Q: What is the target here, and where does the binder start? These are the two sequences, each numbered sequentially along its own chain rather than by an antibody scheme.

Target: MNEAYNLLVNEKEKFLHFFKHRFPVFHNSNVFYRDIEYSVRYYLESRNVKLNTNTLIKVTGELIRYFETNTIFVYMSPKTWMINYPEFVTAPPVVETEAGVTK

Starting binder: QVQLQESGGGLVQAGGSLRLTCALSERIDSILLLGWFRQPPGKEREFVASLNVDRDSTHYTDSVKGRFTISRDNAENTLYLQMNSLKTEDTAVYYCAARRKDSVSIYGGYDYWGQGTQVTVSS

A model of the two together, with the target as the first chain:
């Protein structure tokens, strides 16, 4: 019960990279409840943890609240957050096209 | 049960300023998140600004950055929105919102909302 939540929090960087790999998540982009719940389910399954639907919803909600408390998620509208995670910033699109300039 | 009451709305000319006030029925130290939202005519309610109380951190929607400032006064149990350089696009009903530290909302976000205050920006 609290085991799944604790796993996600203890491994939050790995979870966020799993989420980013599955969905095109970038710093300051929108993230949606359905995509978060999907990522929670399959990340936990990859760690041999399976949750029934009611427990999955509770754990997903607790994780979202954790991210809100830590300013990683900023609530925008029902089932929609903006992710504030600078590690997911993309390279500026113009830099690679400037006469072979390296970053 | 947190009651929120907005005030300070009104009619103002473009380029002008208003300060919205939101009175809370309980101490701010029981609150995790404070926020301002707005509903323009004929549109859905949209995010304006948020404040995480314990971290004293803020976030703003892009269209108001540099013009609006969210702040609070713990002694007065009051949240503010200072709105400068107002534009006609800022015309909306403005709502304050709060989430308690002990909230159990399954989707996150805010549990308590005010009734709204009208801001009208004329050209």
């Amino acid at each position: 019960m609290n085991e799944a939540y604790n796993l996600l929090v203890n491994e939050k960087e790995k979870f966020l990279h799993f989420f980013k790999h599955r969905f095109p998540v970038f710093h300051n982009s929108n993230v949606f409840y359905r995509d978060i719940e999907y990522s929670v389910r399959y990340y936990l399954e990859s760690r041999n943890v399976k949750l029934n639907t009611n427990t999955l919803i509770k754990v997903t909600g607790e994780l979202i609240r954790y991210f809100e408390t830590n300013t990683i998620f900023v609530y925008m509208s029902p089932k929609t957050w903006m992710i504030n995670y600078p590690e997911f910033v993309t390279a500026p699109p113009v830099v690679e096209t400037e006469a072979g300039v390296t970053k | 049960q947190v009651q929120l009451q907005e005030s300070g709305g009104g009619l103002v000319q473009a380029g002008g300023s208003l300060r919205l006030t939101c009175a809370l029925s309980e101490r701010i130290d029981s609150i995790l998140l404070l926020g301002w939202f707005r509903q323009p005519p004929g549109k859905e309610r949209e995010f304006v600004a948020s404040l995480n109380v314990d971290r004293d951190s803020t976030h703003y929607t892009d269209s108001v950055k540099g013009r609006f400032t969210i702040s609070r006064d713990n002694a007065e149990n009051t949240l503010y929105l200072q709105m400068n350089s107002l534009k006609t696009e800022d015309t909306a009903v403005y709502y304050c919102a709060a989430r308690r530290k002990d909230s159990v909302s399954i989707y996150g976000g805010y549990d308590y909302w005010g009734q709204g205050t009208q801001v009208t920006v004329s050209s």

A: The target is a core-binding (CB) domain-containing protein from the Bacteroidota/Chlorobiota group, and the sequence may be only one domain of it. The binder is a nanobody, a single antibody domain that reaches its target mostly through three loops, CDR1, CDR2 and CDR3. Structures and effects alike are computed by a structure prediction model, and no experiment has confirmed any of them.

Q: What does the site look like?

A: It has two characters. One side is helical and mostly polar: the target's K58, G61, E62, R65, E68, T69 and N70, with positive and negative charges close together. The other side is greasier, with V74, Y75, M76, W81 and M82 on strands, and T71 and N84 in nearby loops. In the starting model, the binder's CDR3 lies along the helical side, where R99 forms a salt bridge with the target's E68 but also sits near the like-charged R65. Binder residues F37, F47 and Y110 cover the target's V74, Y75 and M76, while CDR2 residues N52 and R55 hydrogen-bond to the backbone of T69.

Q: Take S57H first, in CDR2. What does S57 do, and what happens with histidine there?

A: S57 makes only marginal contact with the target's T71. The replacement is predicted to bind about as well as the starting design, so S57 stays. H57 does pack against T71, but the binder's R99 loses its packing on the target's R65. The gain and the loss may roughly cancel.

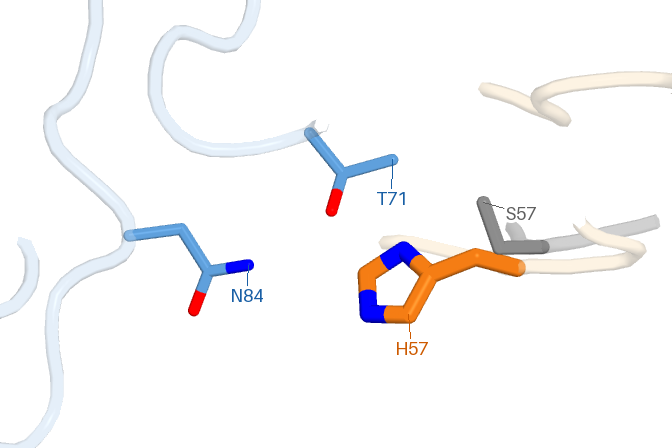
S57H in close-up, with the old side chain gray, the new one orange and the target's T71 and N84 blue. Only one of the repeated predictions is pictured each time, with dashes for its possible hydrogen bonds; the discussion ignores those that don't recur across predictions.

Q: Next is Y110F in CDR3, which removes a single hydroxyl. What is Y110 touching?

A: Its ring packs against the target's Y75. The mutant is predicted to bind far more weakly, and Y110 is kept. The model no longer settles on a confident placement, so no new contacts can be read. Phenylalanine keeps the aromatic ring, so the hydroxyl probably matters, although the listed contacts show no bond that it makes.

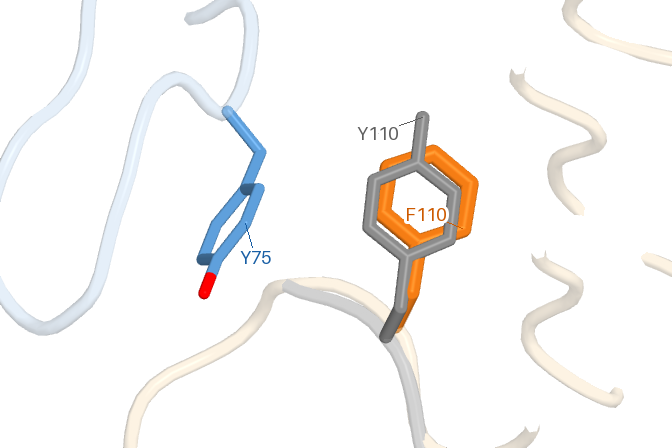
Y110F in close-up, with the target's Y75.

Q: What about G108N, two residues earlier in the same loop?

A: G108 lies close to the target's I64, R65 and E68 without making much contact. The calculation strongly disfavors asparagine, and the glycine remains. Here too the binder's position becomes uncertain. Glycine has no side chain and an unusually flexible backbone, so a bulkier residue may not suit this tight spot.

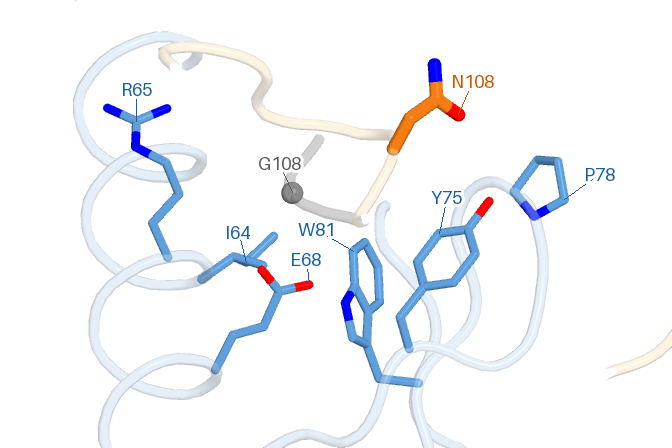
G108N laid onto the earlier design's pose, with the target's I64, R65, E68, Y75, P78 and W81.

Q: Now a double mutant in CDR3, R99L with I106L. What do the old residues contribute?

A: R99 packs on the target's R65 despite the matching charge, and it holds the salt bridge with E68. I106 only grazes G61 and R65. The pair is predicted to bind more tightly and becomes the best design so far. L99 still packs on R65, now without a like charge, while L106 packs on K58, and the backbone of the binder's G109 gains a hydrogen bond to R65. Relief from repulsion at R65 may outweigh the lost salt bridge, but this mutant cannot divide the credit between its two replacements.

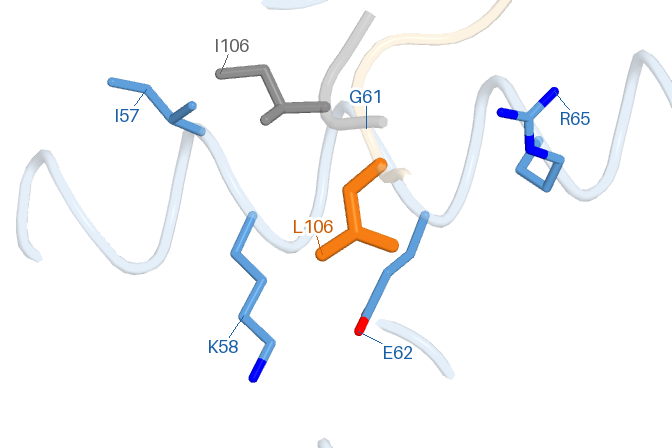
I106L in close-up, with the target's I57, K58, G61, E62 and R65.

Q: Starting from that design, what do L99K and L106S do together?

A: They replace the leucine on R65 with a positive charge and the leucine on K58 with a small polar residue. By the model, this mutant is less likely to bind, so both leucines stay. K99 sits near the like-charged R65, S106 has no lasting contact with the target, and the G109 backbone bond to R65 disappears. Renewed repulsion and lost greasy contact are both plausible causes, and the pair does not separate them.

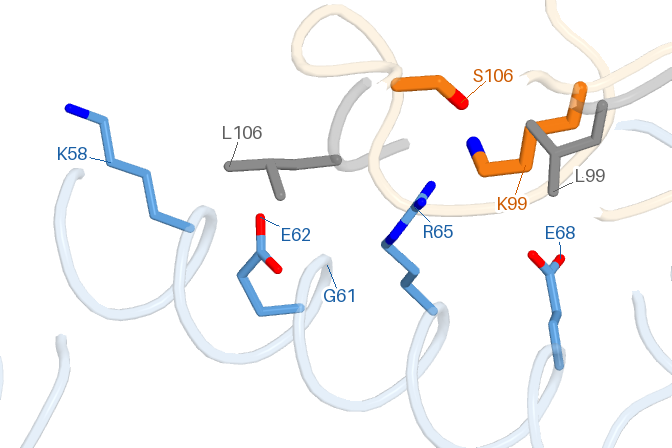
L99K and L106S in close-up, with the target's K58, G61, E62, R65 and E68.

Q: And L99I alone, which trades one greasy side chain for another of the same size?

A: L99 packs on the target's R65. Isoleucine is predicted to bind much more weakly, and L99 is retained. I99 only skims R65 and E68, even though the backbone of the binder's S103 picks up a hydrogen bond to R65. Isoleucine branches closer to the backbone than leucine does, so the side chain's shape probably matters here as well as its greasiness.

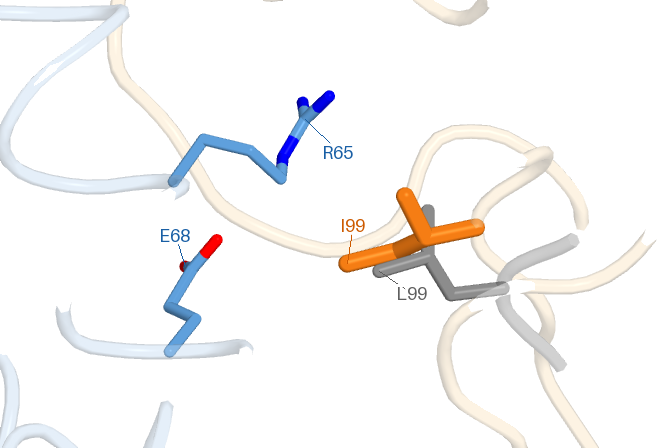
L99I in close-up, with the target's R65 and E68.

Q: L106E puts a negative charge where L106 packs on the target's positive K58. How does that fare?

A: Badly: the mutant is far less likely to bind, by the model, and L106 is kept. No dependable pose remains from which to read contacts. The possible attraction to K58 evidently does not rescue it, perhaps because a charged group is costly where a greasy one was packed.

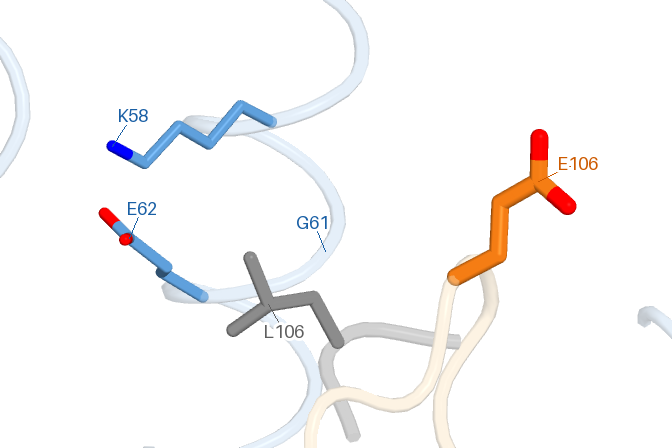
L106E in close-up, with the target's K58, G61 and E62.

Q: In CDR2, what about H59V?

A: H59 packs on the target's V74 and N84 and hydrogen-bonds to N84. The calculation sees no real difference with valine, and H59 remains. V59 keeps the packing on V74 but gives up N84. Elsewhere, the binder's W113 gains packing on Y75 and N52 loses its packing on T71. Greasy contact with V74 may make up for the lost polar one.

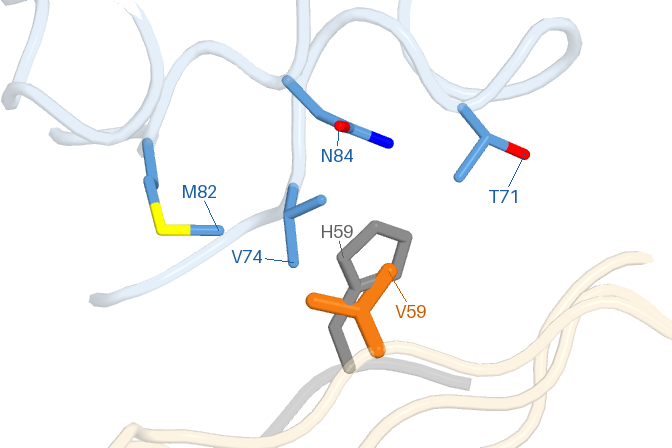
H59V in close-up, with the target's T71, V74, M82 and N84.

Q: Y107L is next, in CDR3. Is Y107 an important contact?

A: Not visibly, since it only brushes the target's W81. Even so, the mutant is predicted to bind more tightly, and L107 enters the best design so far. The leucine touches W81 just as lightly, so the contacts do not explain the gain.

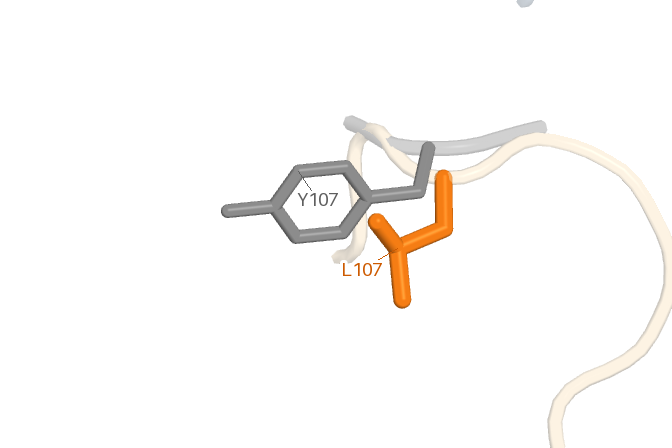
Y107L in close-up, with no target residue close enough to be drawn.

Q: On that design, what of G108N combined with Y110V?

A: G108 lies near the target's R65, E68, Y75 and W81 with little contact, and Y110 packs on Y75. The double mutant is strongly disfavored by the calculation, so both original residues stay. The model again loses a clear placement. G108N alone had a similar effect in the starting design, so the share due to valine, which has neither the ring nor the hydroxyl, is unknown.

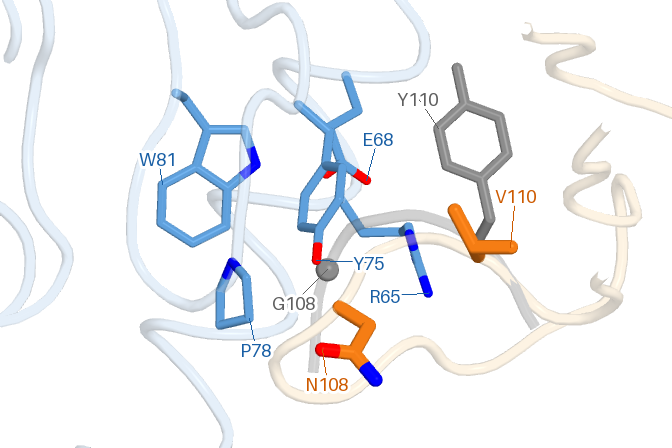
G108N and Y110V laid onto the earlier design's pose, with the target's R65, E68, Y75, P78 and W81.

Q: Does H59V look different now that L107 is in place?

A: H59 now packs on the target's V74, M82 and N84 and still bonds to N84. Predicted binding is once more essentially unchanged, and the histidine stays. V59 holds on to V74 alone, N52 loses its packing on T71, and R55 loses its hydrogen bond to the backbone of T69. With two backgrounds agreeing, the model appears to tolerate either a polar ring or a small greasy side chain here.

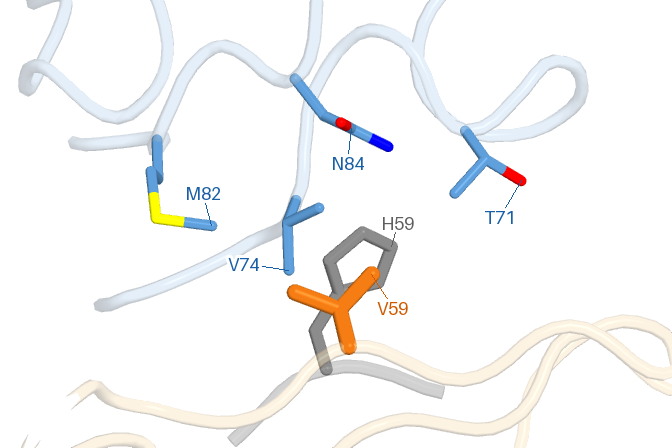
H59V in the later design, with the target's T71, V74, M82 and N84.

Q: Moving to CDR1, what does L33Y change?

A: L33 sits beside the target's E68 with only slight contact. Tyrosine is predicted to bind far more weakly, and L33 is kept. The mutant has no trustworthy pose. The larger, partly polar ring may simply not fit where leucine does.

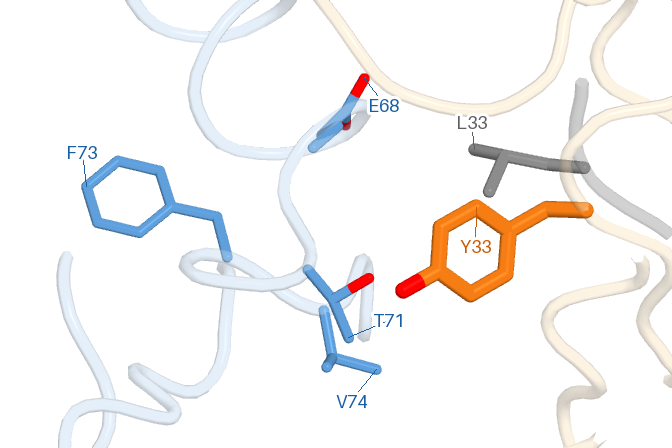
L33Y in close-up, with the target's E68, T71, F73 and V74.

Q: And its neighbor, L32I?

A: L32 packs on the target's T69. This mutant is more likely to bind, by the model, and I32 joins the best design so far. I32 packs on T69 just as L32 did, while the binder's L33 now packs on E68 and R55 loses its bond to the T69 backbone. The new L33 contact may help, but the evidence for that is thin.

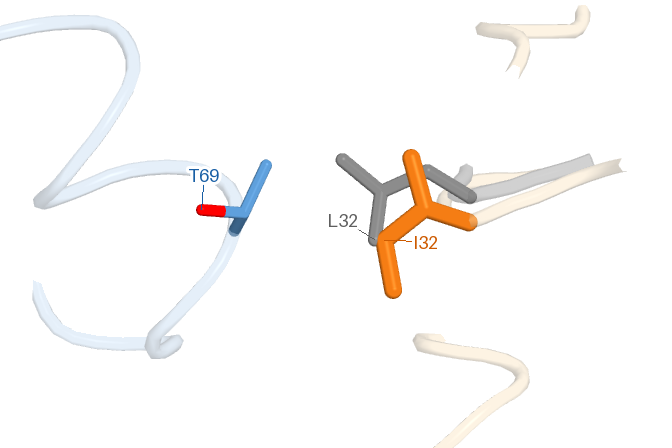
L32I in close-up, with the target's T69.

Q: What happens with R55M and D111E together?

A: R55, in CDR2, packs on the target's N70 and T71 and hydrogen-bonds to N70. D111, in CDR3, forms a salt bridge with R65. The double mutant is predicted to bind about equally well, and the best design so far is unchanged. M55 keeps the packing on N70 and T71 without the hydrogen bond, and E111 has no lasting contact. Acid though it is, the longer glutamate does not keep the salt bridge, and losing it carries little predicted cost in this pair.

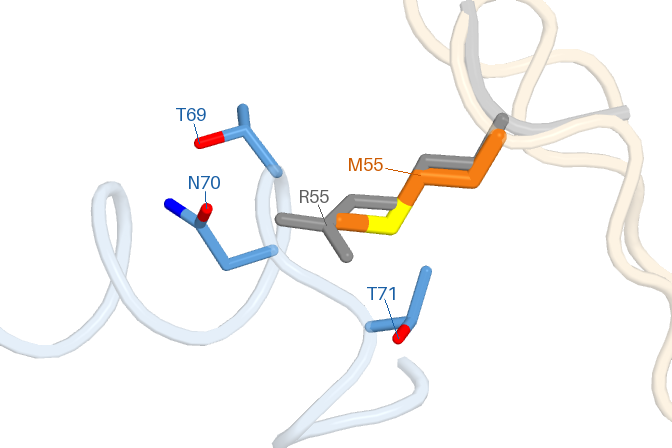
R55M in close-up, with the target's T69, N70 and T71.

Q: N52K with L106D is another pair. What is at stake?

A: N52 hydrogen-bonds to the backbone of the target's T69 and packs on T71, while L106 packs on K58, G61 and E62. The calculation disfavors the mutant heavily, and neither replacement is kept. Its pose is too uncertain to give contacts. A charge in place of the greasy L106 is a likely problem, as L106E suggests, but what lysine does at 52 cannot be isolated.

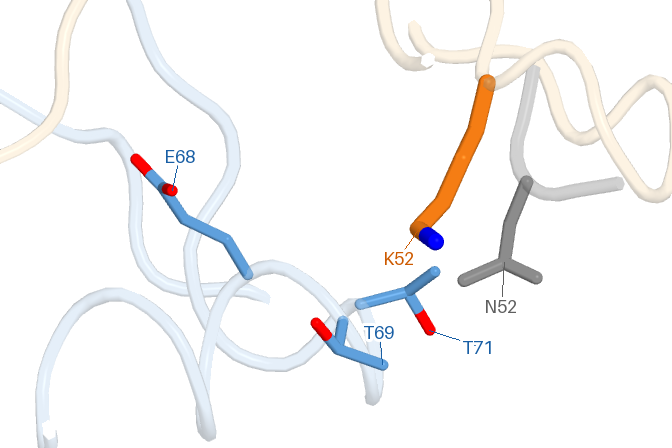
N52K in close-up, with the target's E68, T69 and T71.

Q: Can position 108 accept proline, as in G108P?

A: G108 still only skirts the target's R65, E68, Y75 and W81. The mutant is predicted to bind more weakly, and glycine holds its place. P108 actually packs on I64 and W81, and the L107 backbone gains a hydrogen bond to R65. In exchange, the S105 backbone loses its bond to R65, and L106 loses its packing on G61 and E62. Proline's rigidity may disturb the loop, which would fit a need for glycine's flexibility.

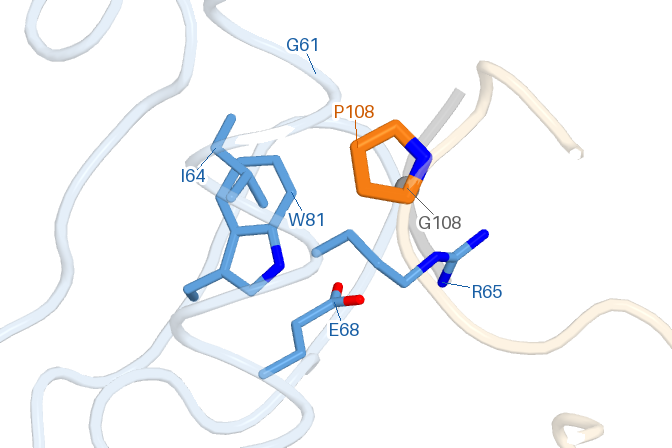
G108P in close-up, with the target's G61, I64, R65, E68 and W81.

Q: Finally, R55S. Does shortening that side chain matter?

A: R55 packs on the target's N70 and T71 and bonds to N70. Predicted binding hardly moves, and R55 remains. S55 only grazes T71, so the model seems to place little weight on the contacts made by this arginine.

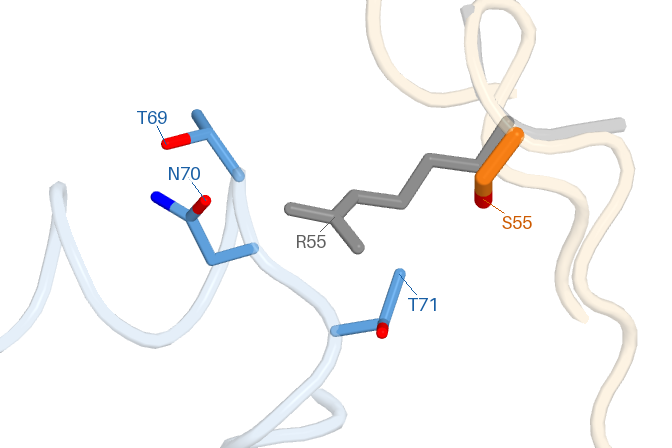
R55S in close-up, with the target's T69, N70 and T71.

Q: Which design is the overall best, then?

A: It is the starting nanobody with L32I, R99L, I106L and Y107L, and it is predicted to bind far more tightly than the start.

Best design: QVQLQESGGGLVQAGGSLRLTCALSERIDSIILLGWFRQPPGKEREFVASLNVDRDSTHYTDSVKGRFTISRDNAENTLYLQMNSLKTEDTAVYYCAALRKDSVSLLGGYDYWGQGTQVTVSS

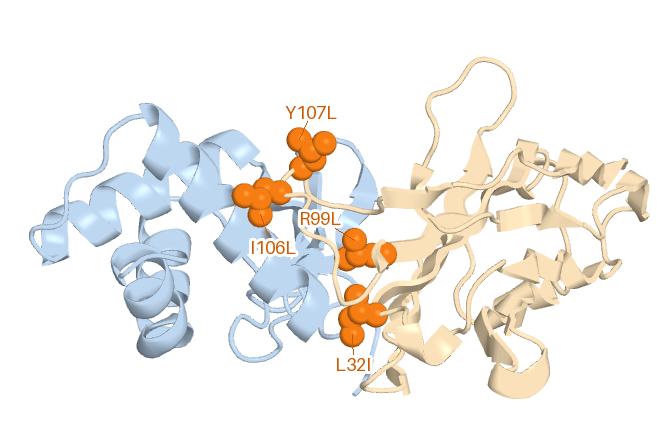
The whole final complex, with the target pale blue, the binder pale orange and the side chains that differ from the start as orange spheres.

Q: What does this target want from a binder?

A: The predictions favor a greasy CDR3 against the helical side. Leucine at 99 suits the target's R65 better than isoleucine does, and lysine there fared worse, though only alongside L106S. Leucine at 106, lying over K58, G61 and E62, also looks valuable. Glutamate fails there on its own, while serine and aspartate were seen only in losing pairs. Leucine at 107 helps for reasons the contacts do not show.

Two CDR3 positions look strict. Position 108 favors glycine over asparagine or proline, and position 110 favors tyrosine against the target's Y75, since even phenylalanine is heavily penalized. In CDR1, isoleucine at 32 suits T69, and leucine at 33 is much preferred to tyrosine.

CDR2 is more forgiving. Position 57 accepts serine or histidine, 59 accepts histidine or valine, and 55 accepts arginine or serine, with methionine also tolerated alongside D111E. N52 makes sensible polar contacts with T69 and T71, but its own importance remains untested. Above all, the predictions advise against adding charge at 106, bulk at 108 or a larger ring at 33.